The starting design was an antibody Fv directed at protease synthase and sporulation negative regulatory protein PAI 1, from Bacillota. When the two were modelled together, the Fv found no well-defined place on the target. Nothing here was measured, as all structures and outcomes came from structure prediction.

Target: MDKVNIRECKYEDLIKVEKLQRKWANEDITYGFVPAKLSYLESKLGKYFLVAELDNNIIGFVYGTIHEAKNMSIIPNGQFYIEIDDIYILAESRKKGLGSILLDKILEVAKENGIEKSLVYSATKDMDNVIDFYKKHNYKTWYIQMFKD

Starting design: VH: QVQLVQSGGEVKKPGASVKVSCKASGYDLDEYSISWVRQAPGQGLEWMGWILTYNGKTNYEQKFQGRVTMTTDTSTGTAYMELRSLTSDDTAVYYCARQLEQRRYVFYRDAMAVWGQGTTVTVSS VL: DIQLTQSPDSLAVSLGERATINCKSSQSLLWFPREKNLLAWYQQKPGQPPKLLIYWAYSRHSGVPDRFSGSGSGTDFTLTISSLQAEDVAVYYCQQYLSSPLTFGGGTKVDIK

In silico complex, binder last:
């Protein structure tokens, strides 16, 4: 059974998503990551919080927030965009295109509501792959923040 | 009804220590960072440091390094600030304050949205 | 360290008139990742803790009346009370949260003329 169901996250899914947040933190793949608590995840419920379900298990999620642009160099004042806040796929389920399916679906939902612009920020320790992932979805690099020890 | 309730005022002698408590209610303490700010009589506000309530890591203003310890007790939902080697210059009202947005990254920058009522510490010889 | 200079130190304004408070930073407060100026304004009434009014230089915190507005960018910021009310008598502080140590302006006392 290789069929993954992408659907809106429900309240009863939140405990499972919280477990994925802790697995994300334990992988140590994102600088300074703090796993979201149930109260935070609950505040994100709605049409822009999607889960990937396989055999009644949550194997990935994405959620974003709608913003109105103000004083931004890349989006005119008053236009709306979706910021992708978190996107995560269980390590054993990666490299099967599920991240792209989740991203495509949340962007499709945003477009159905008249929102065609999107931003993402990442502190990934695997930046080359994350950049390639978003470029395949027609994102452009705005800026990069780097550090030296 | 999110609020921070601080311990009562204290009178201390020079050289003593004070430990001020700050009890969070209406939310889980480990969801937001806590800053400590003090205000001497008739003076402005002075930031002392913050604590990442999620993991207990701290960042202290340089003048307090070595004299201040900020801790949390998540089982009681309480943050603490202890200031040692008190002098008369430490006479002030001490506030705890919670960040505006829920913490998602260790170096997150935020304003202080919820303030405790303040704890008056008087240091007199 | 980032220094904030408020002006004036005090002002008296007639009820219903405009009050304007300035805050100048020794460094730009623009946080490039989100293009936000990390400056807040607080109101403090006698015997009370500070109350957050404005964050990101211009965003009004929940429950703050629309007569309070913030503006400016980079190093120069302004808090405006468009129509002063009796309950607005207080000391007002700007505060930067771009870098540690977090610092406050010296305060501006607002009184009724």
């Amino acid at each position: 059974m290789d069929k993954v169901n992408i659907r809106e996250c429900k309240y009863e899914d939140l405990i499972k998503v919280e477990k994925l947040q802790r697995k994300w933190a334990n992988e140590d793949i994102t600088y300074g990551f703090v796993p979201a608590k149930l109260s935070y995840l609950e505040s994100k419920l709605g049409k822009y919080f999607l889960v990937a379900e396989l055999d009644n298990n949550i194997i990935g999620f994405v959620y974003g927030t709608i913003h109105e642009a103000k004083n931004m160099s890349i989006i005119p004042n008053g236009q709306f965009y979706i910021e992708i806040d978190d996107i995560y796929i269980l390590a054993e389920s990666r490299k099967k295109g599920l991240g792209s399916i989740l991203l495509d679906k949340i962007l499709e939902v945003a477009k159905e509501n008249g929102i065609e612009k999107s931003l993402v920020y990442s502190a990934t320790k695997d930046m080359d792959n994350v950049i390639d992932f978003y470029k395949k979805h027609n994102y452009k690099t705005w800026y990069i923040q780097m550090f030296k020890d | 009804q999110v609020q921070l309730v601080q311990s009562g005022g204290e009178v201390k002698k020079p050289g003593a220590s004070v430990k001020v408590s700050c009890k969070a209610s209406g939310y889980d303490l480990d969801e937001y960072s806590i800053s400590w700010v003090r205000q001497a009589p008739g003076q402005g506000l002075e930031w002392m440091g913050w604590i990442l309530t999620y993991n207990g890591k701290t960042n202290y203003e340089q003048k307090f390094q070595g004299r201040v310890t900020m801790t949390t007790d998540t089982s009681t939902g309480t943050a603490y600030m202890e200031l040692r080697s008190l002098t008369s210059d430490d006479t002030a009202v001490y506030y705890c304050a919670r960040q505006l947005e829920q913490r998602r990254y260790v170096f997150y920058r935020d304003a202080m949205a919820v303030w405790g009522q303040g704890t008056t510490v008087t240091v007199s010889s | 360290d980032i220094q904030l200079t408020q002006s004036p130190d005090s002002l008296a304004v007639s009820l219903g008139e405009r009050a304007t408070i300035n805050c100048k930073s020794s460094q730009s407060l623009l946080w490039f990742p989100r293009e936000k100026n990390l400056l807040a304004w607080y109101q403090q009434k006698p015997g009370q803790p500070p109350k957050l009014l404005i964050y990101w230089a211009y965003s009004r915190h929940s429950g703050v009346p629309d007569r309070f507005s913030g503006s400016g960018s980079g190093t120069d910021f302004t808090l405006t009370i468009s129509s002063l009310q009796a309950e607005d008598v207080a000391v007002y502080y700007c505060q930067q949260y771009l870098s540690s140590p977090l610092t406050f302006g010296g305060g501006t006392k607002v009184d009724i003329k």

Binder residues are marked VH or VL and numbered sequentially along each chain. Each trial was built on and compared with the reference, meaning the best design up to then.

## Trial 1: VL Phe32Gly

This edit removed an aromatic side chain from CDR-L1, whose contacts could not be assigned in the starting design. The variant ranked lower and was dropped. Its placement was also uncertain, leaving no structural explanation.

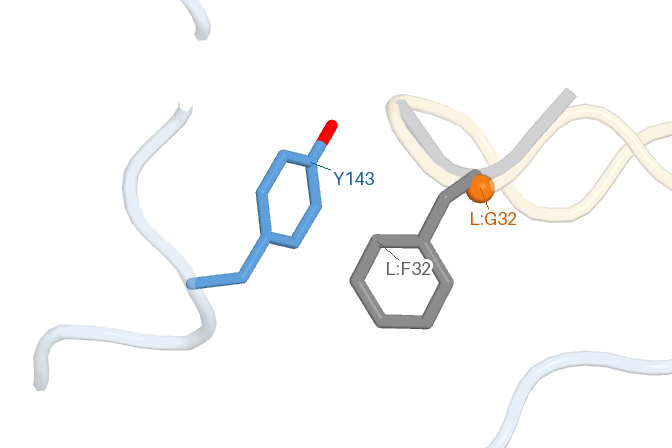
VL Phe32Gly is shown near target Tyr143, with the old side chain gray, the new residue orange and the target blue. Dashes in these pictures mark polar contacts in a single prediction; a bond that most other predictions lack is treated as absent in the text.

## Trial 2: VH Tyr108Asp

An acid replaced a CDR-H3 tyrosine whose partners were likewise unknown. The variant far outperformed the starting design in silico and became the reference. VH Asp108 made no consistent contact with the target, so the benefit may have come indirectly, through loop shape or charge.

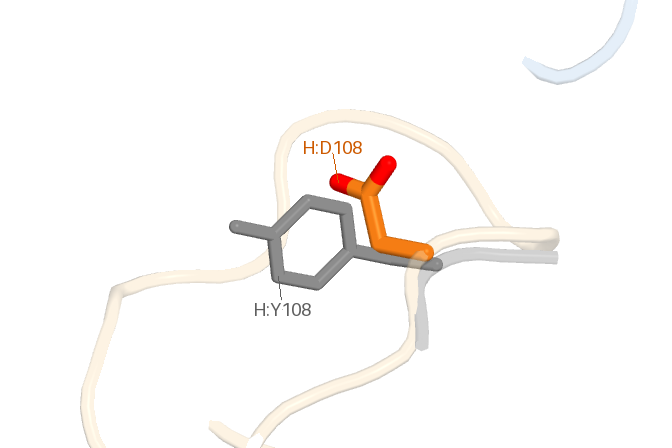
VH Tyr108Asp is shown with no target residue close enough to draw.

## Trial 3: VH Asp28Glu, Phe107Trp and Arg109Gln

In CDR-H3, VH Phe107 had only grazed target Tyr31, Gly32 and Ala123. Nearby VH Arg109 had no lasting contact, nor did VH Asp28 in CDR-H1. The predicted effect was positive, and all three edits were carried forward.

VH Trp107 packed against the residues that phenylalanine had grazed, while the other two positions stayed unengaged. VL Phe32 gained packing with target Trp142, and VL Pro33 traded a backbone hydrogen bond to target Tyr121 for packing against it. The larger indole plausibly covered the surface better, but no edit was tested alone.

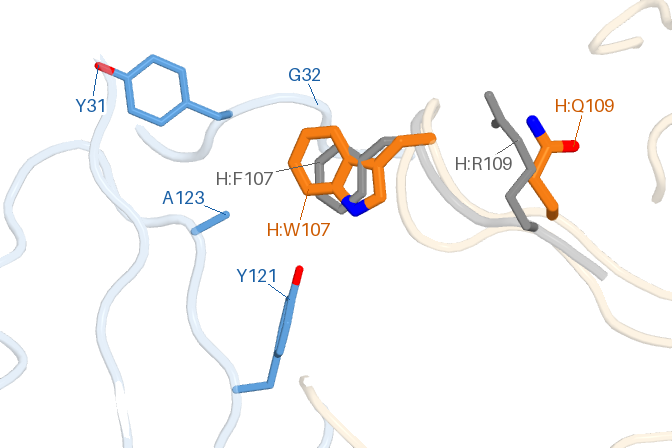
VH Phe107Trp and Arg109Gln are shown with target Tyr31, Gly32, Tyr121 and Ala123.

## Trial 4: VH Tyr105Asp

Aspartate replaced a CDR-H3 tyrosine that lay against target Gly32 and Tyr121. The variant was predicted to bind far worse and was discarded. It no longer docked in a defined way, probably because a short, charged group could not substitute for the ring's broad packing surface.

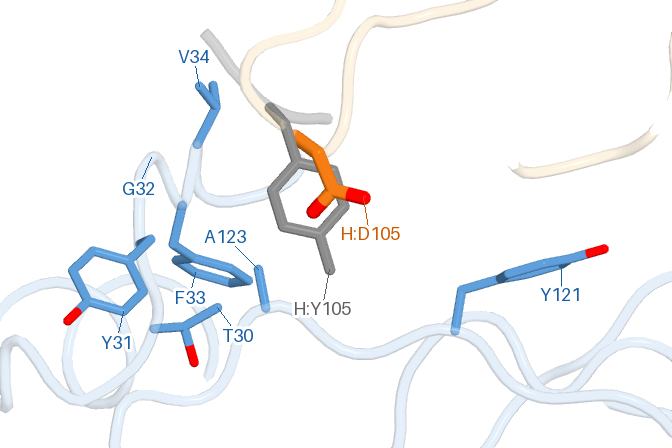
VH Tyr105Asp is shown with target Thr30 through Val34, Tyr121 and Ala123.

## Trial 5: VH Arg104Phe

VH Arg104, in CDR-H3, formed a salt bridge with target Asp86 and hydrogen bonds with target Gln21, Tyr63 and the Val34 backbone. It also packed against target Ala36 and Tyr40. Phenylalanine was predicted to destabilize the complex severely, so the reference stood. No reliable pose remained, consistent with the loss of arginine's charge and side-chain hydrogen bond donors.

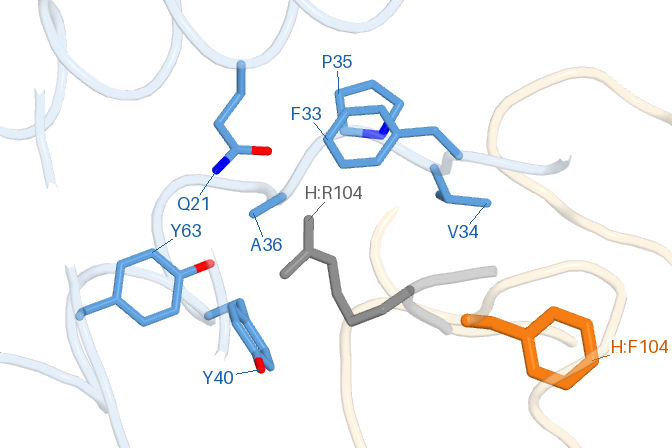
VH Arg104Phe is laid onto the earlier design's pose, among target residues including Gln21, Val34, Tyr40 and Tyr63.

## Trial 6: VH Arg104Tyr

The same arginine, with its polar links to target Gln21, Tyr63 and Asp86, was changed to tyrosine. This design ranked far lower and was not kept. Its position on the target was unresolved, suggesting that a hydroxyl on a rigid ring was no replacement for a flexible, positively charged side chain.

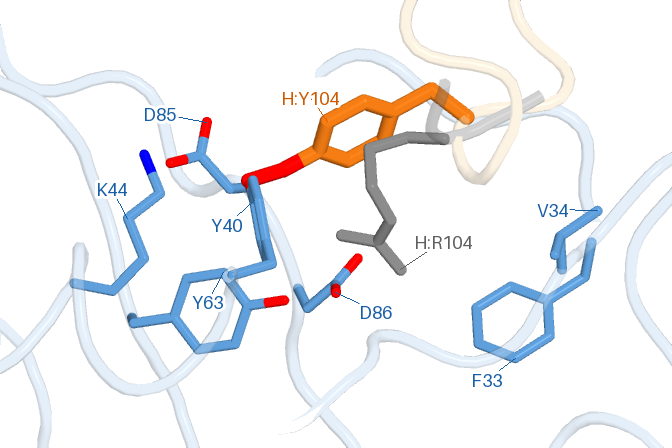
VH Arg104Tyr is shown among target residues including Val34, Tyr40, Tyr63 and Asp86.

## Trial 7: VH Glu31Asp

This edit shortened a CDR-H1 acid that rested against target Lys37 and hydrogen-bonded to target Ser39. The predicted effect was neutral, and the reference kept glutamate. Aspartate preserved both interactions, and VH Tyr54 picked up packing with target Lys37. Either side-chain length apparently sufficed.

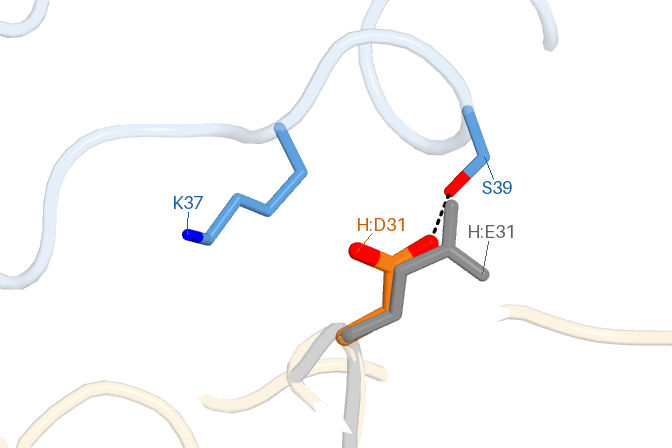
VH Glu31Asp is shown beside target Lys37 and Ser39.

## Trial 8: VH Tyr105Val

Valine took the place of the ring lying on target Gly32 and Tyr121. The variant underperformed heavily in silico and was set aside. As with aspartate, no dependable pose emerged. Since valine is uncharged, the shared problem was probably the missing bulk of the ring.

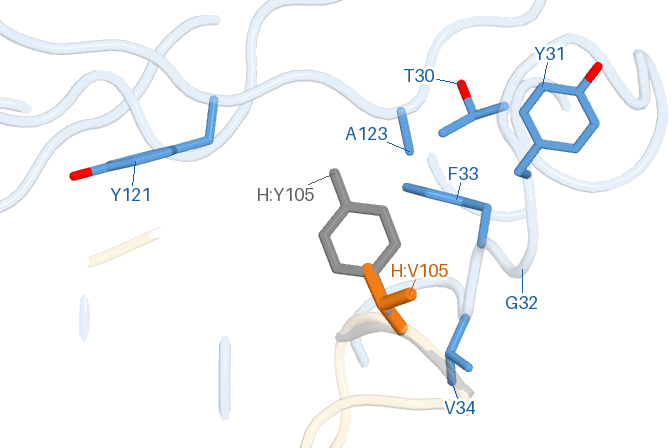
VH Tyr105Val is shown with target Thr30 through Val34, Tyr121 and Ala123.

## Trial 9: VH Arg103Pro

Proline replaced a CDR-H3 arginine that only brushed target Val34. The design ranked far higher and became the reference. Proline touched that valine just as lightly, so contacts did not explain the gain. Its ring restricts the backbone and may have held neighbouring VH Arg104 and Tyr105 in a suitable conformation.

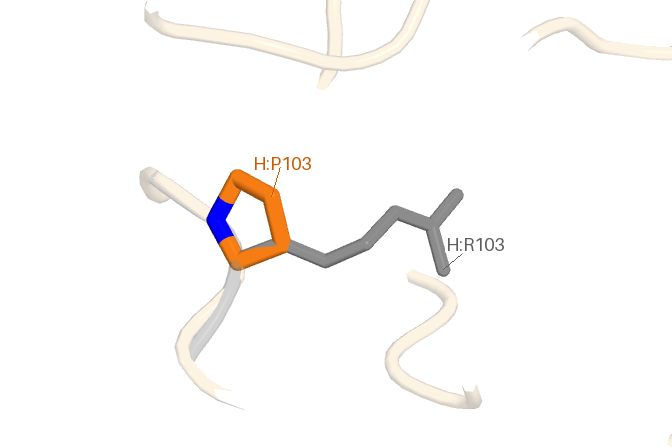
VH Arg103Pro is shown with no target residue within drawing range.

## Trial 10: VL Phe32Leu, Arg34Tyr and Tyr58Arg

In CDR-L1, VL Phe32 packed against target Trp142 and Tyr143, while VL Arg34 formed a salt bridge with target Glu83 and leaned on target Tyr121. In CDR-L2, VL Tyr58 lay against target Lys70. The combined variant was predicted to bind worse, and none of its edits was kept.

VL Leu32 only skimmed the aromatic pair. VL Tyr34 packed against target Glu83 and Tyr121, with a hydrogen bond replacing the salt bridge, and VL Arg58 just reached target Asn71. VL Pro33 gained a backbone hydrogen bond to target Tyr121. Looser packing and the lost charge pair could each have contributed, but their effects were not separated.

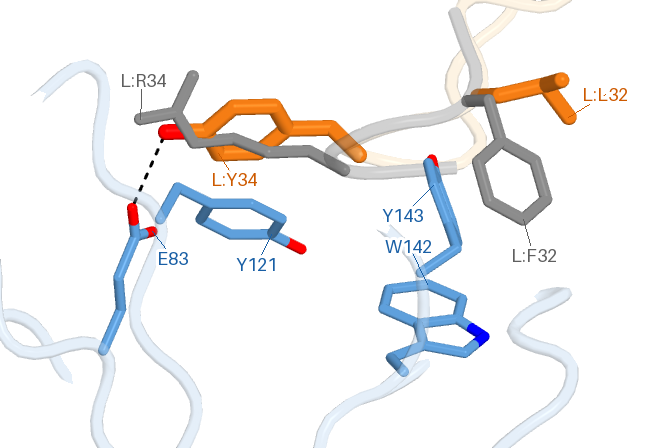
VL Arg34Tyr and Phe32Leu are shown with target Glu83, Tyr121, Trp142 and Tyr143.

## Trial 11: VH Tyr54Trp

This edit enlarged a CDR-H2 ring seated on target Val34 and Pro35. The predicted effect was negative, so tyrosine stayed. Tryptophan lost that seat and made only glancing contact with target Lys37, while VH Glu31 stopped packing against the same lysine. The indole may have been too bulky for this site.

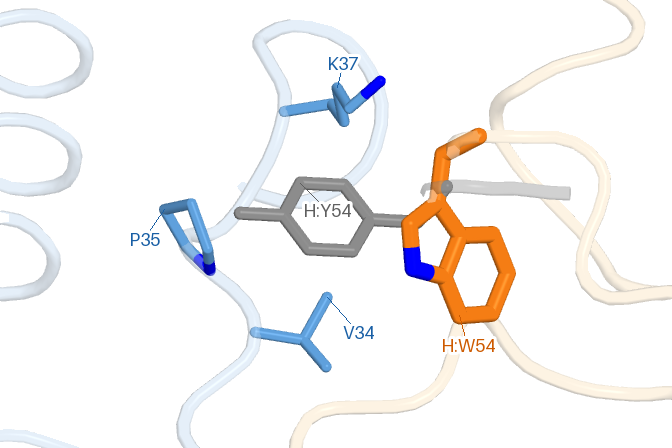
VH Tyr54Trp is shown with target Val34, Pro35 and Lys37.

## Trial 12: VH Tyr54Trp, VH Tyr105Trp and VL Pro33Val

Before these edits, VH Tyr54 rested on target Val34 and Pro35, VH Tyr105 on target Gly32 and Tyr121, and VL Pro33 on target Tyr121 and Tyr143. The combination ranked far lower and was rejected.

VH Trp54 had no stable contact, and VH Trp105 packed against target Thr30, Gly32, Phe33 and Ala123 but no longer Tyr121. VL Val33 stayed on target Tyr121 and made a backbone hydrogen bond to target Tyr143. At target Lys37, VH Asp30 gained a backbone hydrogen bond while VH Glu31 lost its packing. VL Phe32 also came away from target Trp142. VH Tyr54Trp had been unfavorable alone and probably contributed, but the further drop could not be assigned to either other edit.

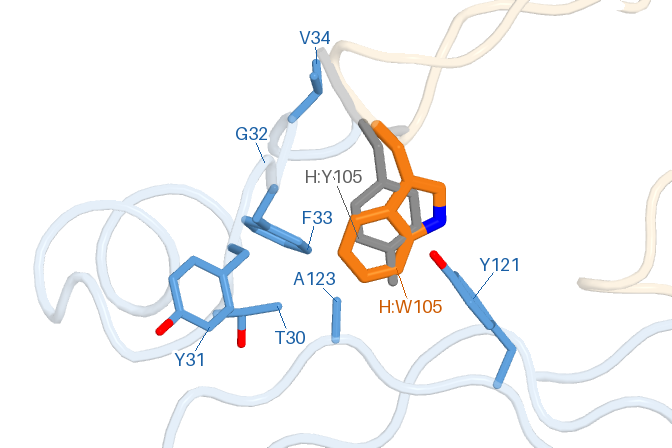
VH Tyr105Trp is shown with target Thr30 through Val34, Tyr121 and Ala123.

## Trial 13: VL Lys36Glu

This edit reversed the charge of a CDR-L1 residue with no persistent target contact. The variant ranked about level with the reference and was not adopted. Glutamate also stayed out of the interface, which likely explained the tolerance, although VL Arg34 shifted its packing from target Tyr121 to target His67.

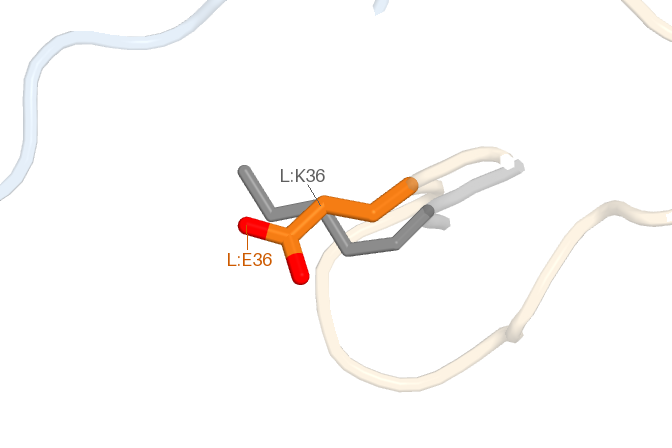
VL Lys36Glu is shown with no target residue near enough to include.

## Trial 14: VH Gln102Glu

In CDR-H3, VH Gln102 hydrogen-bonded to target Ser39 and lay against target Tyr40. Turning its amide into an acid was predicted to destabilize the complex greatly, and glutamine was retained. Glutamate kept both interactions and added a hydrogen bond to the backbone of target Tyr40, so the contacts did not account for the loss. Partly burying a charge without a compensating partner is one possible cause.

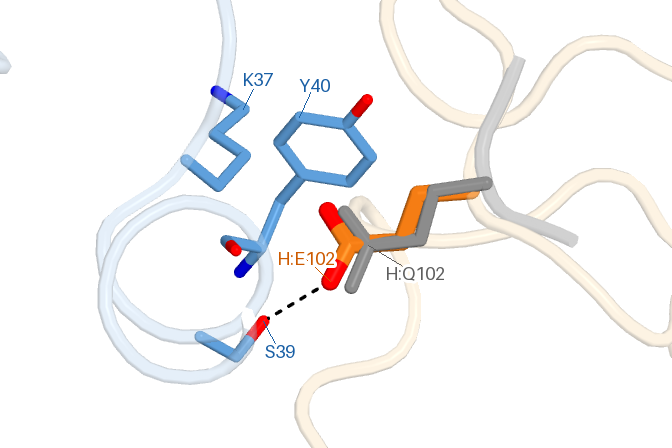
VH Gln102Glu is shown with target Lys37, Ser39 and Tyr40.

## Trial 15: VH Pro103Ile, VH Arg104Ile and VL Pro33Asn

VH Pro103 lightly touched target Val34, VH Arg104 held the polar network around target Asp86, and VL Pro33 sat against target Tyr121 and Tyr143. With all three replaced, the design was predicted to bind far worse and was dropped. It could not be placed reliably. Losing the arginine may have been enough, given trials 5 and 6, though the edits were not isolated.

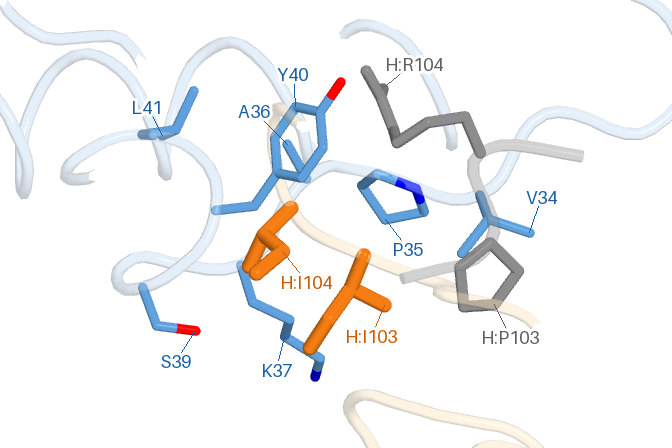
VH Arg104Ile and Pro103Ile are laid onto the earlier design's pose, near target residues including Val34, Ala36 and Tyr40.

## Trial 16: VH Pro103Leu

Leucine replaced the proline that brushed target Val34. The variant underperformed by a wide margin in silico, leaving the reference unchanged. Leucine made the same faint contact, and VH Tyr105 gained packing with target Phe33. With both arginine and leucine far behind proline, backbone restraint seemed a likelier explanation than direct contact.

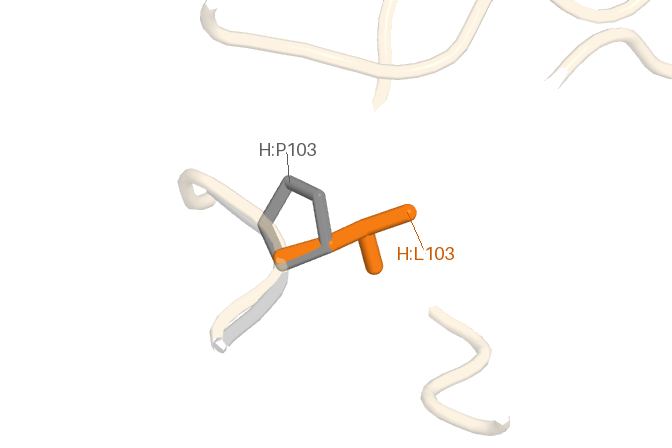
VH Pro103Leu is shown with no target residue close enough to appear.

## The final design and what the target favors

The best design overall came from trial 9 and carried VH Asp28Glu, Arg103Pro, Phe107Trp, Tyr108Asp and Arg109Gln, with VL unchanged. It ranked far higher than the start and had a confidently predicted interface.

Final design: VH: QVQLVQSGGEVKKPGASVKVSCKASGYELDEYSISWVRQAPGQGLEWMGWILTYNGKTNYEQKFQGRVTMTTDTSTGTAYMELRSLTSDDTAVYYCARQLEQPRYVWDQDAMAVWGQGTTVTVSS VL: DIQLTQSPDSLAVSLGERATINCKSSQSLLWFPREKNLLAWYQQKPGQPPKLLIYWAYSRHSGVPDRFSGSGSGTDFTLTISSLQAEDVAVYYCQQYLSSPLTFGGGTKVDIK

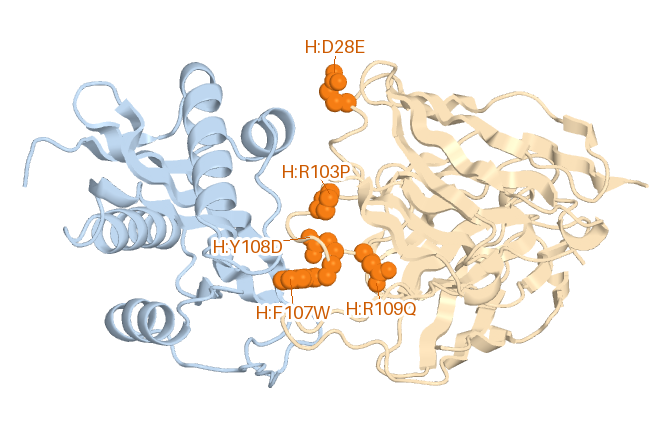
The final complex is shown with the target pale blue, the binder pale orange and the side chains that differ from the start as orange spheres.

The predictions favor a CDR-H3 that follows the target loop from Tyr31 to Ala36, with backbone hydrogen bonds from VH Arg104 to target Val34 and from VH Val106 to target Gly32. They favor arginine at VH 104 to reach target Asp86, Gln21 and Tyr63, tyrosine at VH 105 for packing, and a neutral amide at VH 102. Tryptophan at VH 107 fits too, though it was only tested alongside other edits. The largest gains came from proline at VH 103 and aspartate at VH 108, which had little or no target contact and may shape the loop.

Around this core, VH Asp30 paired with target Lys37, either acid served at VH 31, and VH Tyr54 covered target Val34 and Pro35. VL Phe32 and Pro33 met the aromatic patch of target Tyr121, Trp142 and Tyr143, VL Arg34 paired with target Glu83, and VL Tyr58 lay on target Lys70. Evidence for these VL preferences came mostly from combined edits, and VL Glu35, which hydrogen-bonded to target Ser73, was never varied.

The predictions argue against aromatic replacements for VH Arg104, small side chains at VH 105, an acid at VH 102, tryptophan at VH 54 and giving up the proline at VH 103.